A tyrosine on a helix near the end of the target chain is the landmark of this site, which also takes in a neighbouring strand and its flanking loops. The target is methylenetetrahydrofolate reductase from Lactobacillales, possibly just one domain of it, and the binder is an 84-residue minibinder. Every structure and effect described here comes from prediction, with no binding measured in a laboratory.

Target sequence: MRSVGYEYNFKVSGACYPEMHPDSKNRVEDIWNLKRKVESGCQQLITQLFFDNDTFYRFQESCTLSGIDVPILAGIMPIINRKQAIRLIQTCQTKVPRKFMAILEKYEYQPESLKEAGLAYALDQIVDLVTQDADGIHLYTMNQAETARYIYQATTAIFQNLSHAS

Starting binder: GRRRRRRRVIVVIEFRLPRLPASIDGDDDDDDDDDDDDEIFEKLKEAGEELAEEAAELENVIVFFVIKDEDGKVLYAMRVRKER

Modelled complex:
């Protein structure tokens, strides 16, 4: 039996969008709507995936200035194949940095190289987020347990030493 | 004595059962019987539990792992945190 009726059991999570939601008229309205969601009982926020960490940091600052004080988990998805990448670009409407597009173009017909480069890109994002004291990481791995293990193995020391960052 | 208290980082590892990426219209339905889904689920659950046990050695991290079906419904969730 695999019926599971609890999501995190301890916290009510809400979605948020570092790159203003398409349905919002402007960033101020977007953040106000998010603040009302938090006031209604949302205990943490999980971002839509993003490929540009500066976009996340600007969003985080806007949330803080508006009085949103719940943890914000940065949504990170390692891109491990081209079909996945194209689908995400088309459906999520997230900003795709030039560096990331170059990876997709360079390794169009080299799936193992693409996977390796995509993992490295996500690792760079994660290292930067941890260095900047992000509240947390929400790692989207699809059905690839290997991806999760690779990320863990590559970041063990960083996470072991969080309390000694001084 | 430190002035600054320990920070804990929340890490969520999300797995999702495949039905092919993003609403492909199920042209691979030969494998839609429950046994194939159960095998994939059990593989992800075992891998996630193994990873969570390893990650429990990290003092400053609270690890969750979650398995969702292709529609985003939570099928399994586990919290792992090193005891002190």
């Amino acid at each position: 039996m695999r019926s599971v009726g609890y999501e995190y059991n301890f916290k009510v999570s809400g979605a948020c969008y570092p790159e203003m939601h398409p349905d919002s008229k402007n960033r101020v309205e977007d953040i106000w709507n998010l603040k009302r969601k938090v006031e209604s009982g949302c205990q943490q926020l999980i971002t839509q995936l993003f490929f540009d960490n500066d976009t996340f940091y600007r969003f985080q600052e806007s949330c803080t200035l508006s009085g949103i004080d719940v943890p914000i988990l940065a949504g990170i998805m390692p891109i491990i194949n081209r079909k996945q990448a194209i689908r995400l670009i088309q459906t999520c409407q997230t900003k795709v940095p030039r560096k990331f597009m170059a990876i997709l173009e360079k390794y169009e017909y080299q799936p193992e190289s693409l996977k390796e480069a995509g993992l490295a890109y996500a690792l760079d994002q994660i290292v930067d987020l941890v260095t900047q004291d992000a509240d947390g990481i929400h790692l989207y791995t699809m059905n690839q347990a290997e991806t999760a293990r690779y990320i863990y193995q590559a970041t063990t020391a960083i996470f072991q030493n969080l309390s000694h960052a001084s | 004595g430190r002035r600054r208290r320990r920070r804990r980082v929340i890490v969520v590892i999300e797995f999702r059962l495949p039905r092919l990426p993003a609403s492909i219209d199920g042209d691979d339905d030969d494998d839609d019987d429950d046994d194939d889904d159960d095998e994939i689920f059990e593989k992800l659950k075992e891998a996630g539990e193994e990873l969570a046990e390893e990650a429990a050695e990290l003092e400053n991290v609270i690890v969750f792992f979650v398995i969702k079906d292709e529609d985003g419904k939570v099928l399994y969730a586990m919290r792992v945190r090193k005891e002190r």

At the outset, the binder's first strand pairs with the target's backbone from Asp135 to Asn143, and the binder's helix lies against that landmark, Tyr152. Each step makes one or more replacements in the running best and is judged against it.

The first step, L58Q, is predicted to be deleterious. In the loop after the binder's helix, Leu58 packs against the target's Phe159 and Gln160. Glutamine keeps Gln160 and hydrogen-bonds to Tyr152 but leaves Phe159, while binder Glu54 loses its hold on Arg149 and Tyr152. The new polar contact apparently does not cover those losses.

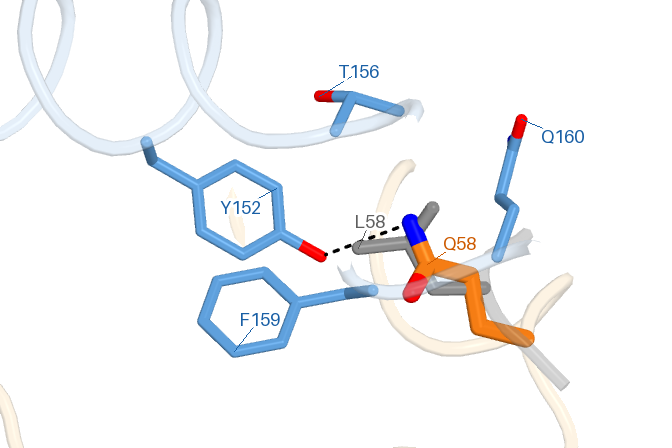
L58Q beside target Tyr152, Thr156, Phe159 and Gln160, with the old side chain gray, the new one orange and target residues blue. Dashes in these pictures mark polar contacts in a single prediction; the description keeps to bonds found in a majority of the models.

R6T/E50W/V61L also has a deleterious predicted effect. On the binder's helix, Glu50 only grazes the target's Arg149, whereas tryptophan spreads over Arg149, Tyr152 and Gln153. Binder Leu51 and Glu54 both lose Arg149, perhaps crowded out by the ring. Position 6 stays clear of the target, and Leu61 meets Phe159 as valine does.

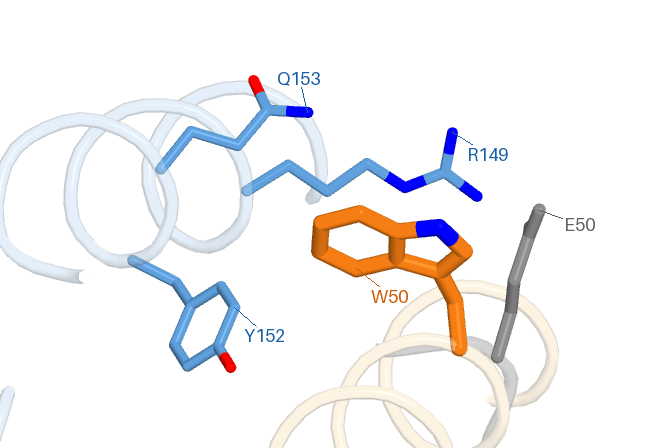
E50W with target Arg149, Tyr152 and Gln153.

For I10W, the prediction is strongly deleterious. Like isoleucine, tryptophan on the binder's first strand contacts the target's Leu73 and bonds to the backbone of Asp135 and Ile137, and it also reaches Lys11. But the binder shifts, shedding contacts with Ala148, Tyr152 and Phe159. The ring is probably too bulky to fit without moving everything else.

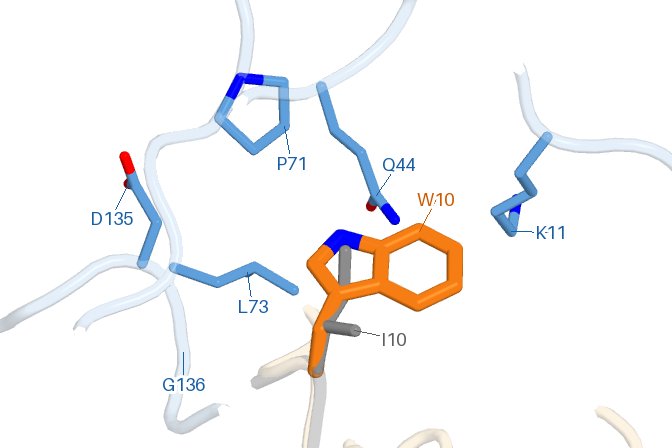
I10W among target Lys11, Pro71, Leu73 and Asp135.

L51Y is predicted to be neutral. From the binder's helix, leucine touches the target's Ala148, Arg149 and Tyr152; tyrosine touches only Tyr152, and binder Glu54 loses its salt bridge to Arg149. Aromatic contact may compensate, but the starting design remains the running best.

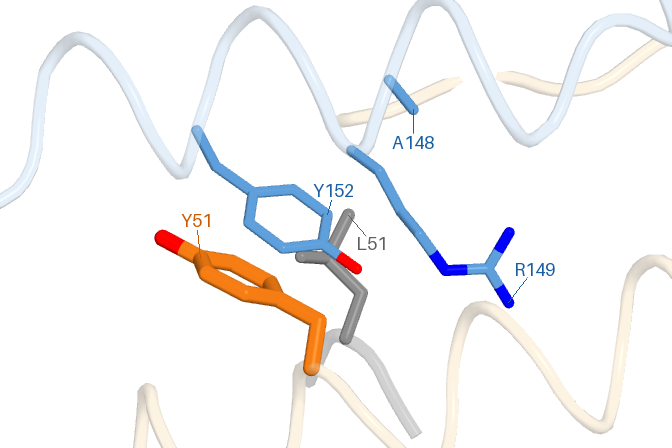
L51Y facing target Ala148, Arg149 and Tyr152.

E14T/A22D/R79Y is predicted to be strongly deleterious, and the binder can no longer be placed reliably. Binder Ala22 and Arg79 had little or no target contact, while Glu14 hydrogen-bonded to the target's His138 and lay against Tyr140. Threonine's shorter reach is a plausible cause, though the other replacements could have disturbed the fold.

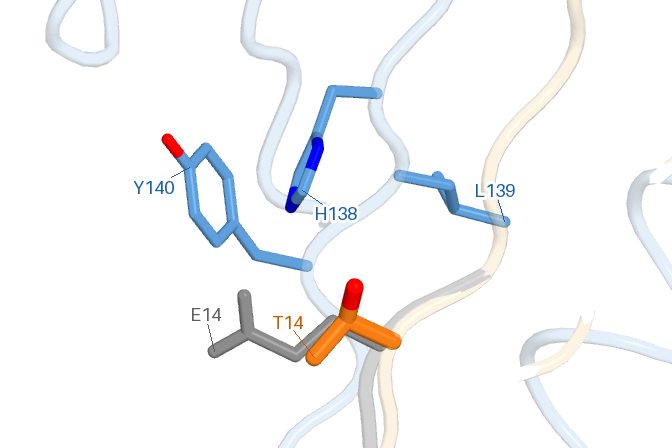
E14T near target His138, Leu139 and Tyr140.

With V12F/F15Q/V61L, the predicted effect is again strongly deleterious, leaving the binder's position uncertain. Binder Val12 sat in the middle of the paired strand against the target's His138, and Phe15 covered Thr141, Ala145 and Ala148. Added bulk at the former or a polar group at the latter could be responsible, and Leu61, opposite Phe159, cannot be excluded.

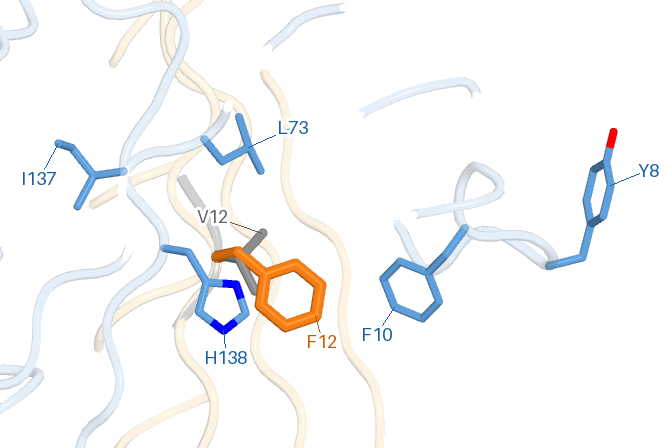
V12F with target Phe10, Leu73, Ile137 and His138.

V11R/E54D/A77K is predicted to be deleterious. Replacing valine on the binder's first strand, Arg11 keeps the target's Phe159 and adds Tyr152 and a hydrogen bond to Thr155, while binder Lys77 reaches target Phe10. The shorter Asp54, however, gives up the Arg149 salt bridge and scarcely meets Tyr152. Placing a charge beside aromatic rings in a sheltered spot may also cost more than the new contacts return.

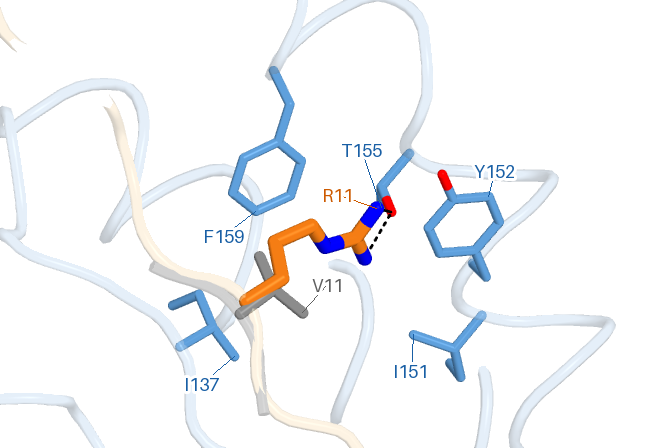
V11R among target Ile137, Tyr152, Thr155 and Phe159.

Y76W is predicted to be beneficial and becomes the running best. On the binder's third strand, tyrosine rests on the target's Val4, whereas tryptophan merely brushes Tyr6. Elsewhere, binder Leu44 gains Ala145, and the salt bridge from Glu54 to Arg149 disappears, so that bridge seems dispensable. The contacts do not readily explain the gain.

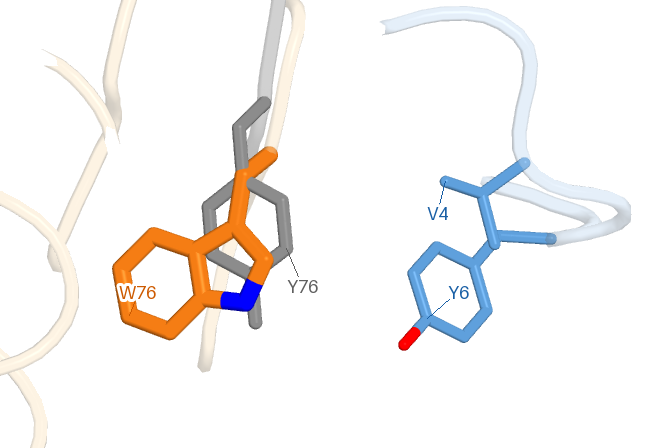
Y76W near target Val4 and Tyr6.

The prediction for R7L/R16K/E57D is deleterious. Binder position 7, in a loop, loses its salt bridge to the target's Asp135. At the end of the paired strand, Lys16 holds on to Met142 but lacks the backbone hydrogen bond that arginine makes with Asn143. Binder position 57 loses a faint contact with Gln160. The paired strand may be loosening at both ends.

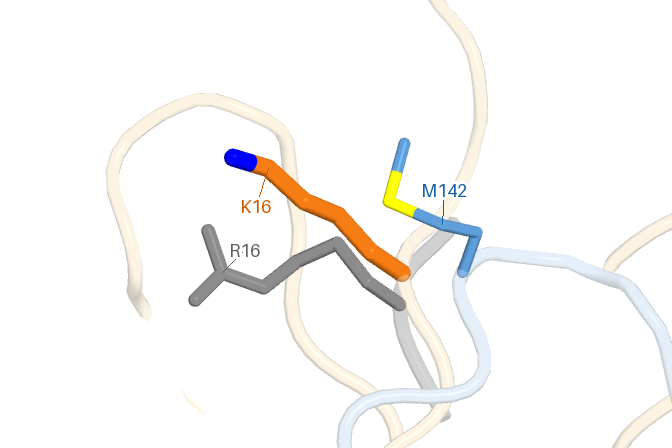
R16K beside target Met142.

L58Q, now alongside Trp76, is predicted to be neutral and is not kept. The glutamine again trades the target's Phe159 for a hydrogen bond to Tyr152, but also bonds to the backbone of Thr156. The binder shifts, bringing its Glu54 onto Gln153 and its Asn60 to the backbone of Gln160. The same replacement can evidently fare differently in a different setting.

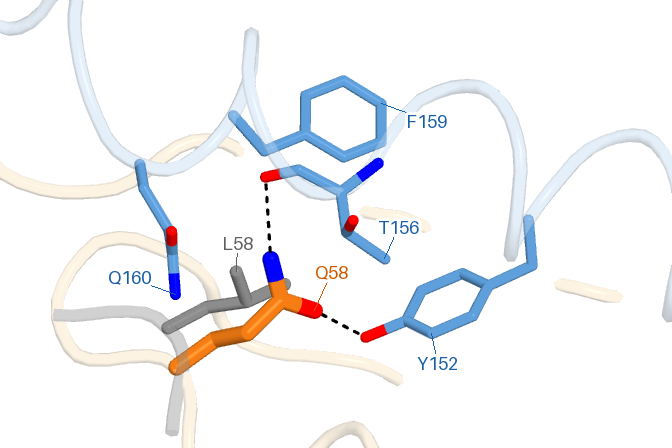
L58Q with target Tyr152, Thr156, Phe159 and Gln160.

R16S/L44H/E57K is predicted to be strongly deleterious. Binder Ser16 loses the backbone bonds to the target's Met142 and Asn143, binder Pro18 leaves Asn143, and the whole binder moves. On its helix, His44 keeps leucine's contacts with Asn143 and Ala145, while Lys57 makes no lasting contact. A frayed strand end is a likely explanation, though serine is not tested alone.

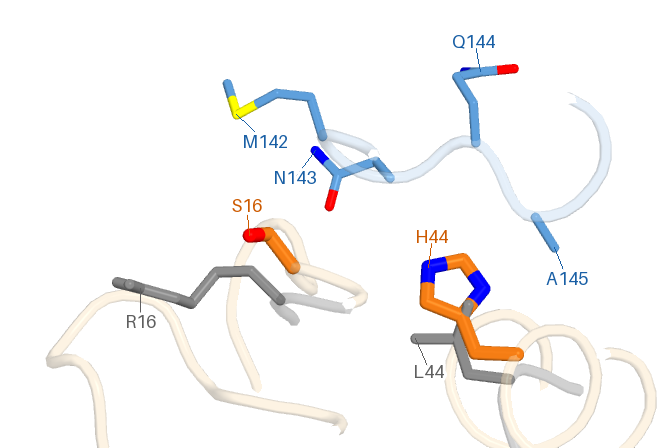
L44H and R16S around target Met142, Asn143, Gln144 and Ala145.

K43R comes out neutral in the prediction and is not carried forward. Neither side chain at this position on the binder's helix engages the target, and both are positively charged, so little change is unsurprising.

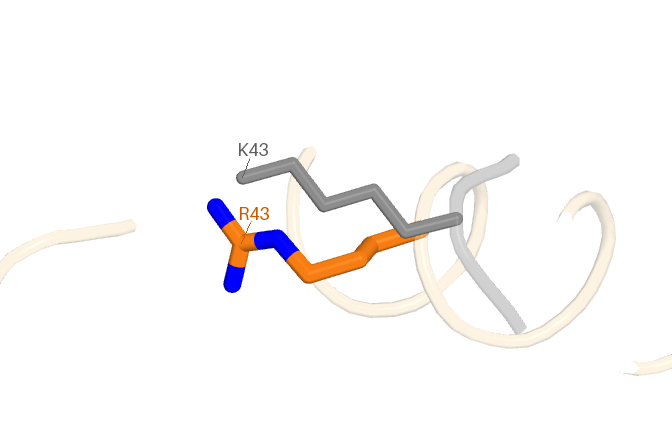
K43R, with no target residue close enough to be drawn.

For R8D/L44Q/L58I, the predicted result is strongly deleterious, with no dependable placement of the binder. Binder position 8 turns negative near the target's Asp135, position 44 turns polar where leucine met Asn143 and Ala145, and position 58 branches closer to its backbone beside Phe159. Charge repulsion or poorer packing could each contribute.

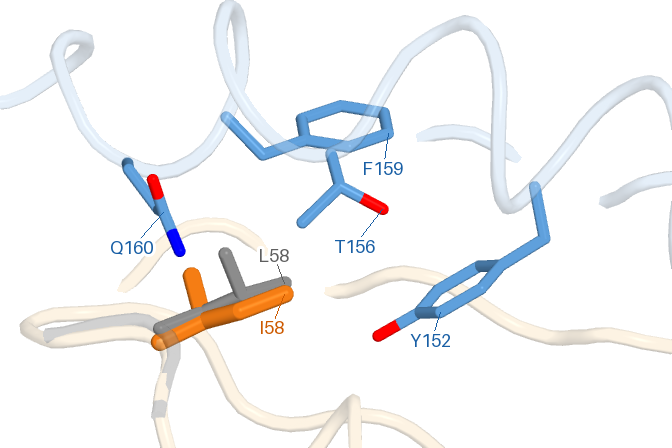
L58I near target Tyr152, Thr156, Phe159 and Gln160.

R6G/P21E/F41Y is predicted to be beneficial, making it the new running best. On the binder's helix, Tyr41 packs against the target's Arg2, which Phe41 no longer held steadily. Loop positions 6 and 21 stay off the target, but the binder's own Arg2 now reaches Gln60, Thr64 and the backbone of Ile68. Glycine's flexibility may let this tail settle, although no single replacement can be credited.

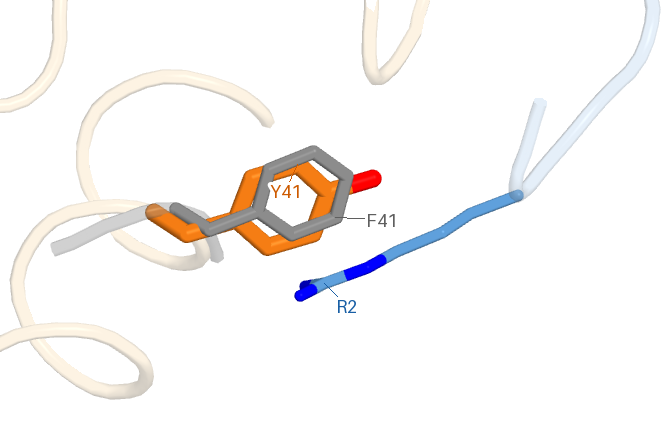
F41Y beside target Arg2.

R7E/L20P/L58Q is likewise beneficial by prediction, and all three replacements are kept. Binder Glu7 and Pro20 make no steady target contact, and Arg7 had by now only skimmed Pro71. Gln58 gives up leucine's packing on the target's Tyr152 and Thr156, keeps Gln160, and hydrogen-bonds to the Thr156 backbone. The binder's Gly1 and Arg3 gain backbone bonds to Gln132 and Asp135. Since L58Q alone never helped, the gain may depend on the tail or on the combination.

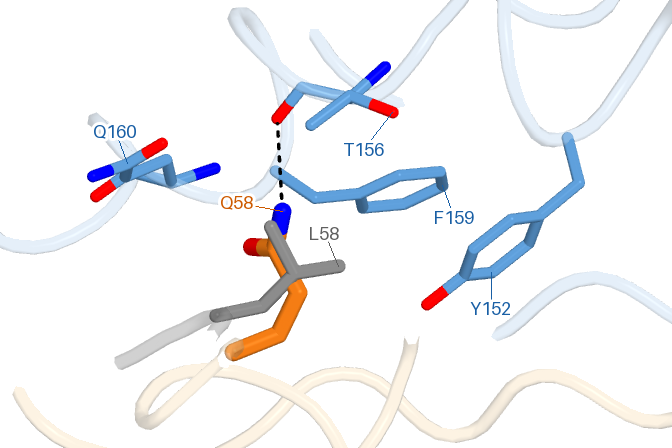
L58Q alongside target Tyr152, Thr156, Phe159 and Gln160.

R16W is predicted to be deleterious. Tryptophan at this binder position keeps the packing and backbone bond with the target's Met142 but loses the bond to Asn143, as lysine and serine did. Here the replacement stands alone, suggesting that arginine helps hold the end of the strand in place.

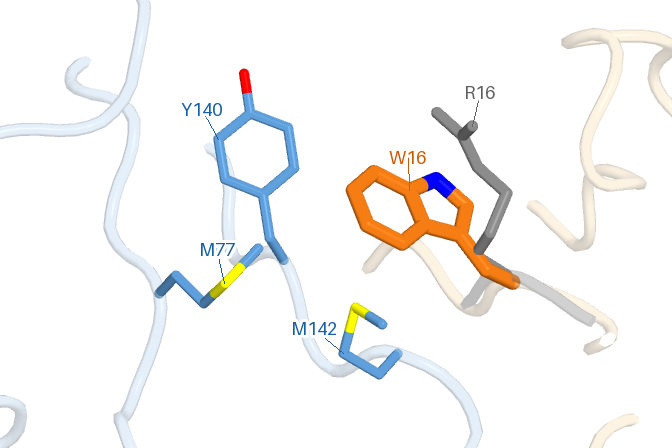
R16W with target Met77, Tyr140 and Met142.

The overall best design carries Y76W, R6G/P21E/F41Y and R7E/L20P/L58Q. It is predicted to be far better than the start, with a confidently modelled interface.

Final binder: GRRRRGERVIVVIEFRLPRPEASIDGDDDDDDDDDDDDEIYEKLKEAGEELAEEAAEQENVIVFFVIKDEDGKVLWAMRVRKER

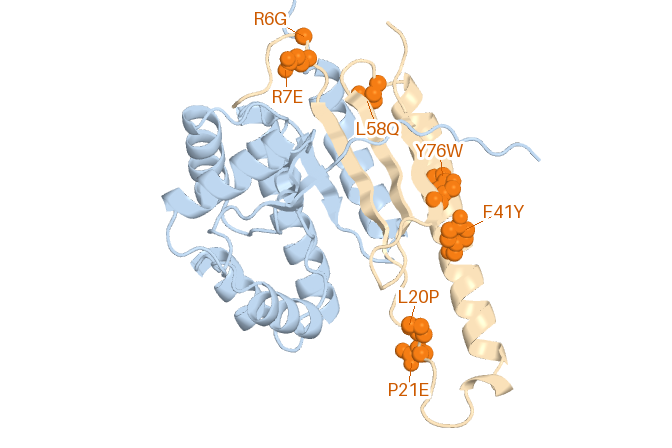
The final complex, with the target pale blue, the binder pale orange and side chains that differ from the start as orange spheres.

For this target, the predictions favor an intact binder strand paired with the backbone from Asp135 to Asn143. That strand carries compact hydrophobic residues at positions 9 to 12, facing the target's Leu73, His138 and Phe159, then Glu14 to bond with His138, Phe15 to cover Thr141 and Ala148, and Arg16 beside Met142 and Asn143. The clearest things to avoid are tryptophan at 10 or 16; evidence for the other strand positions comes from combined replacements or contacts alone.

On the binder's helix, the favored design has Leu44 against the target's Asn143 and Ala145 and Leu51 against Tyr152, with tyrosine tolerated at 51. Glu50 and Glu54 supply polar partners for Arg149 and Gln153, while the worth of Gln58 depends on its setting. Tryptophan is preferred to tyrosine at binder position 76, despite little direct contact. The binder's tail sets Arg2 and Arg3 against the target's acidic Asp135 and Asp133. Throughout, the predictions discourage added bulk that wins a local contact at the expense of the surrounding fit.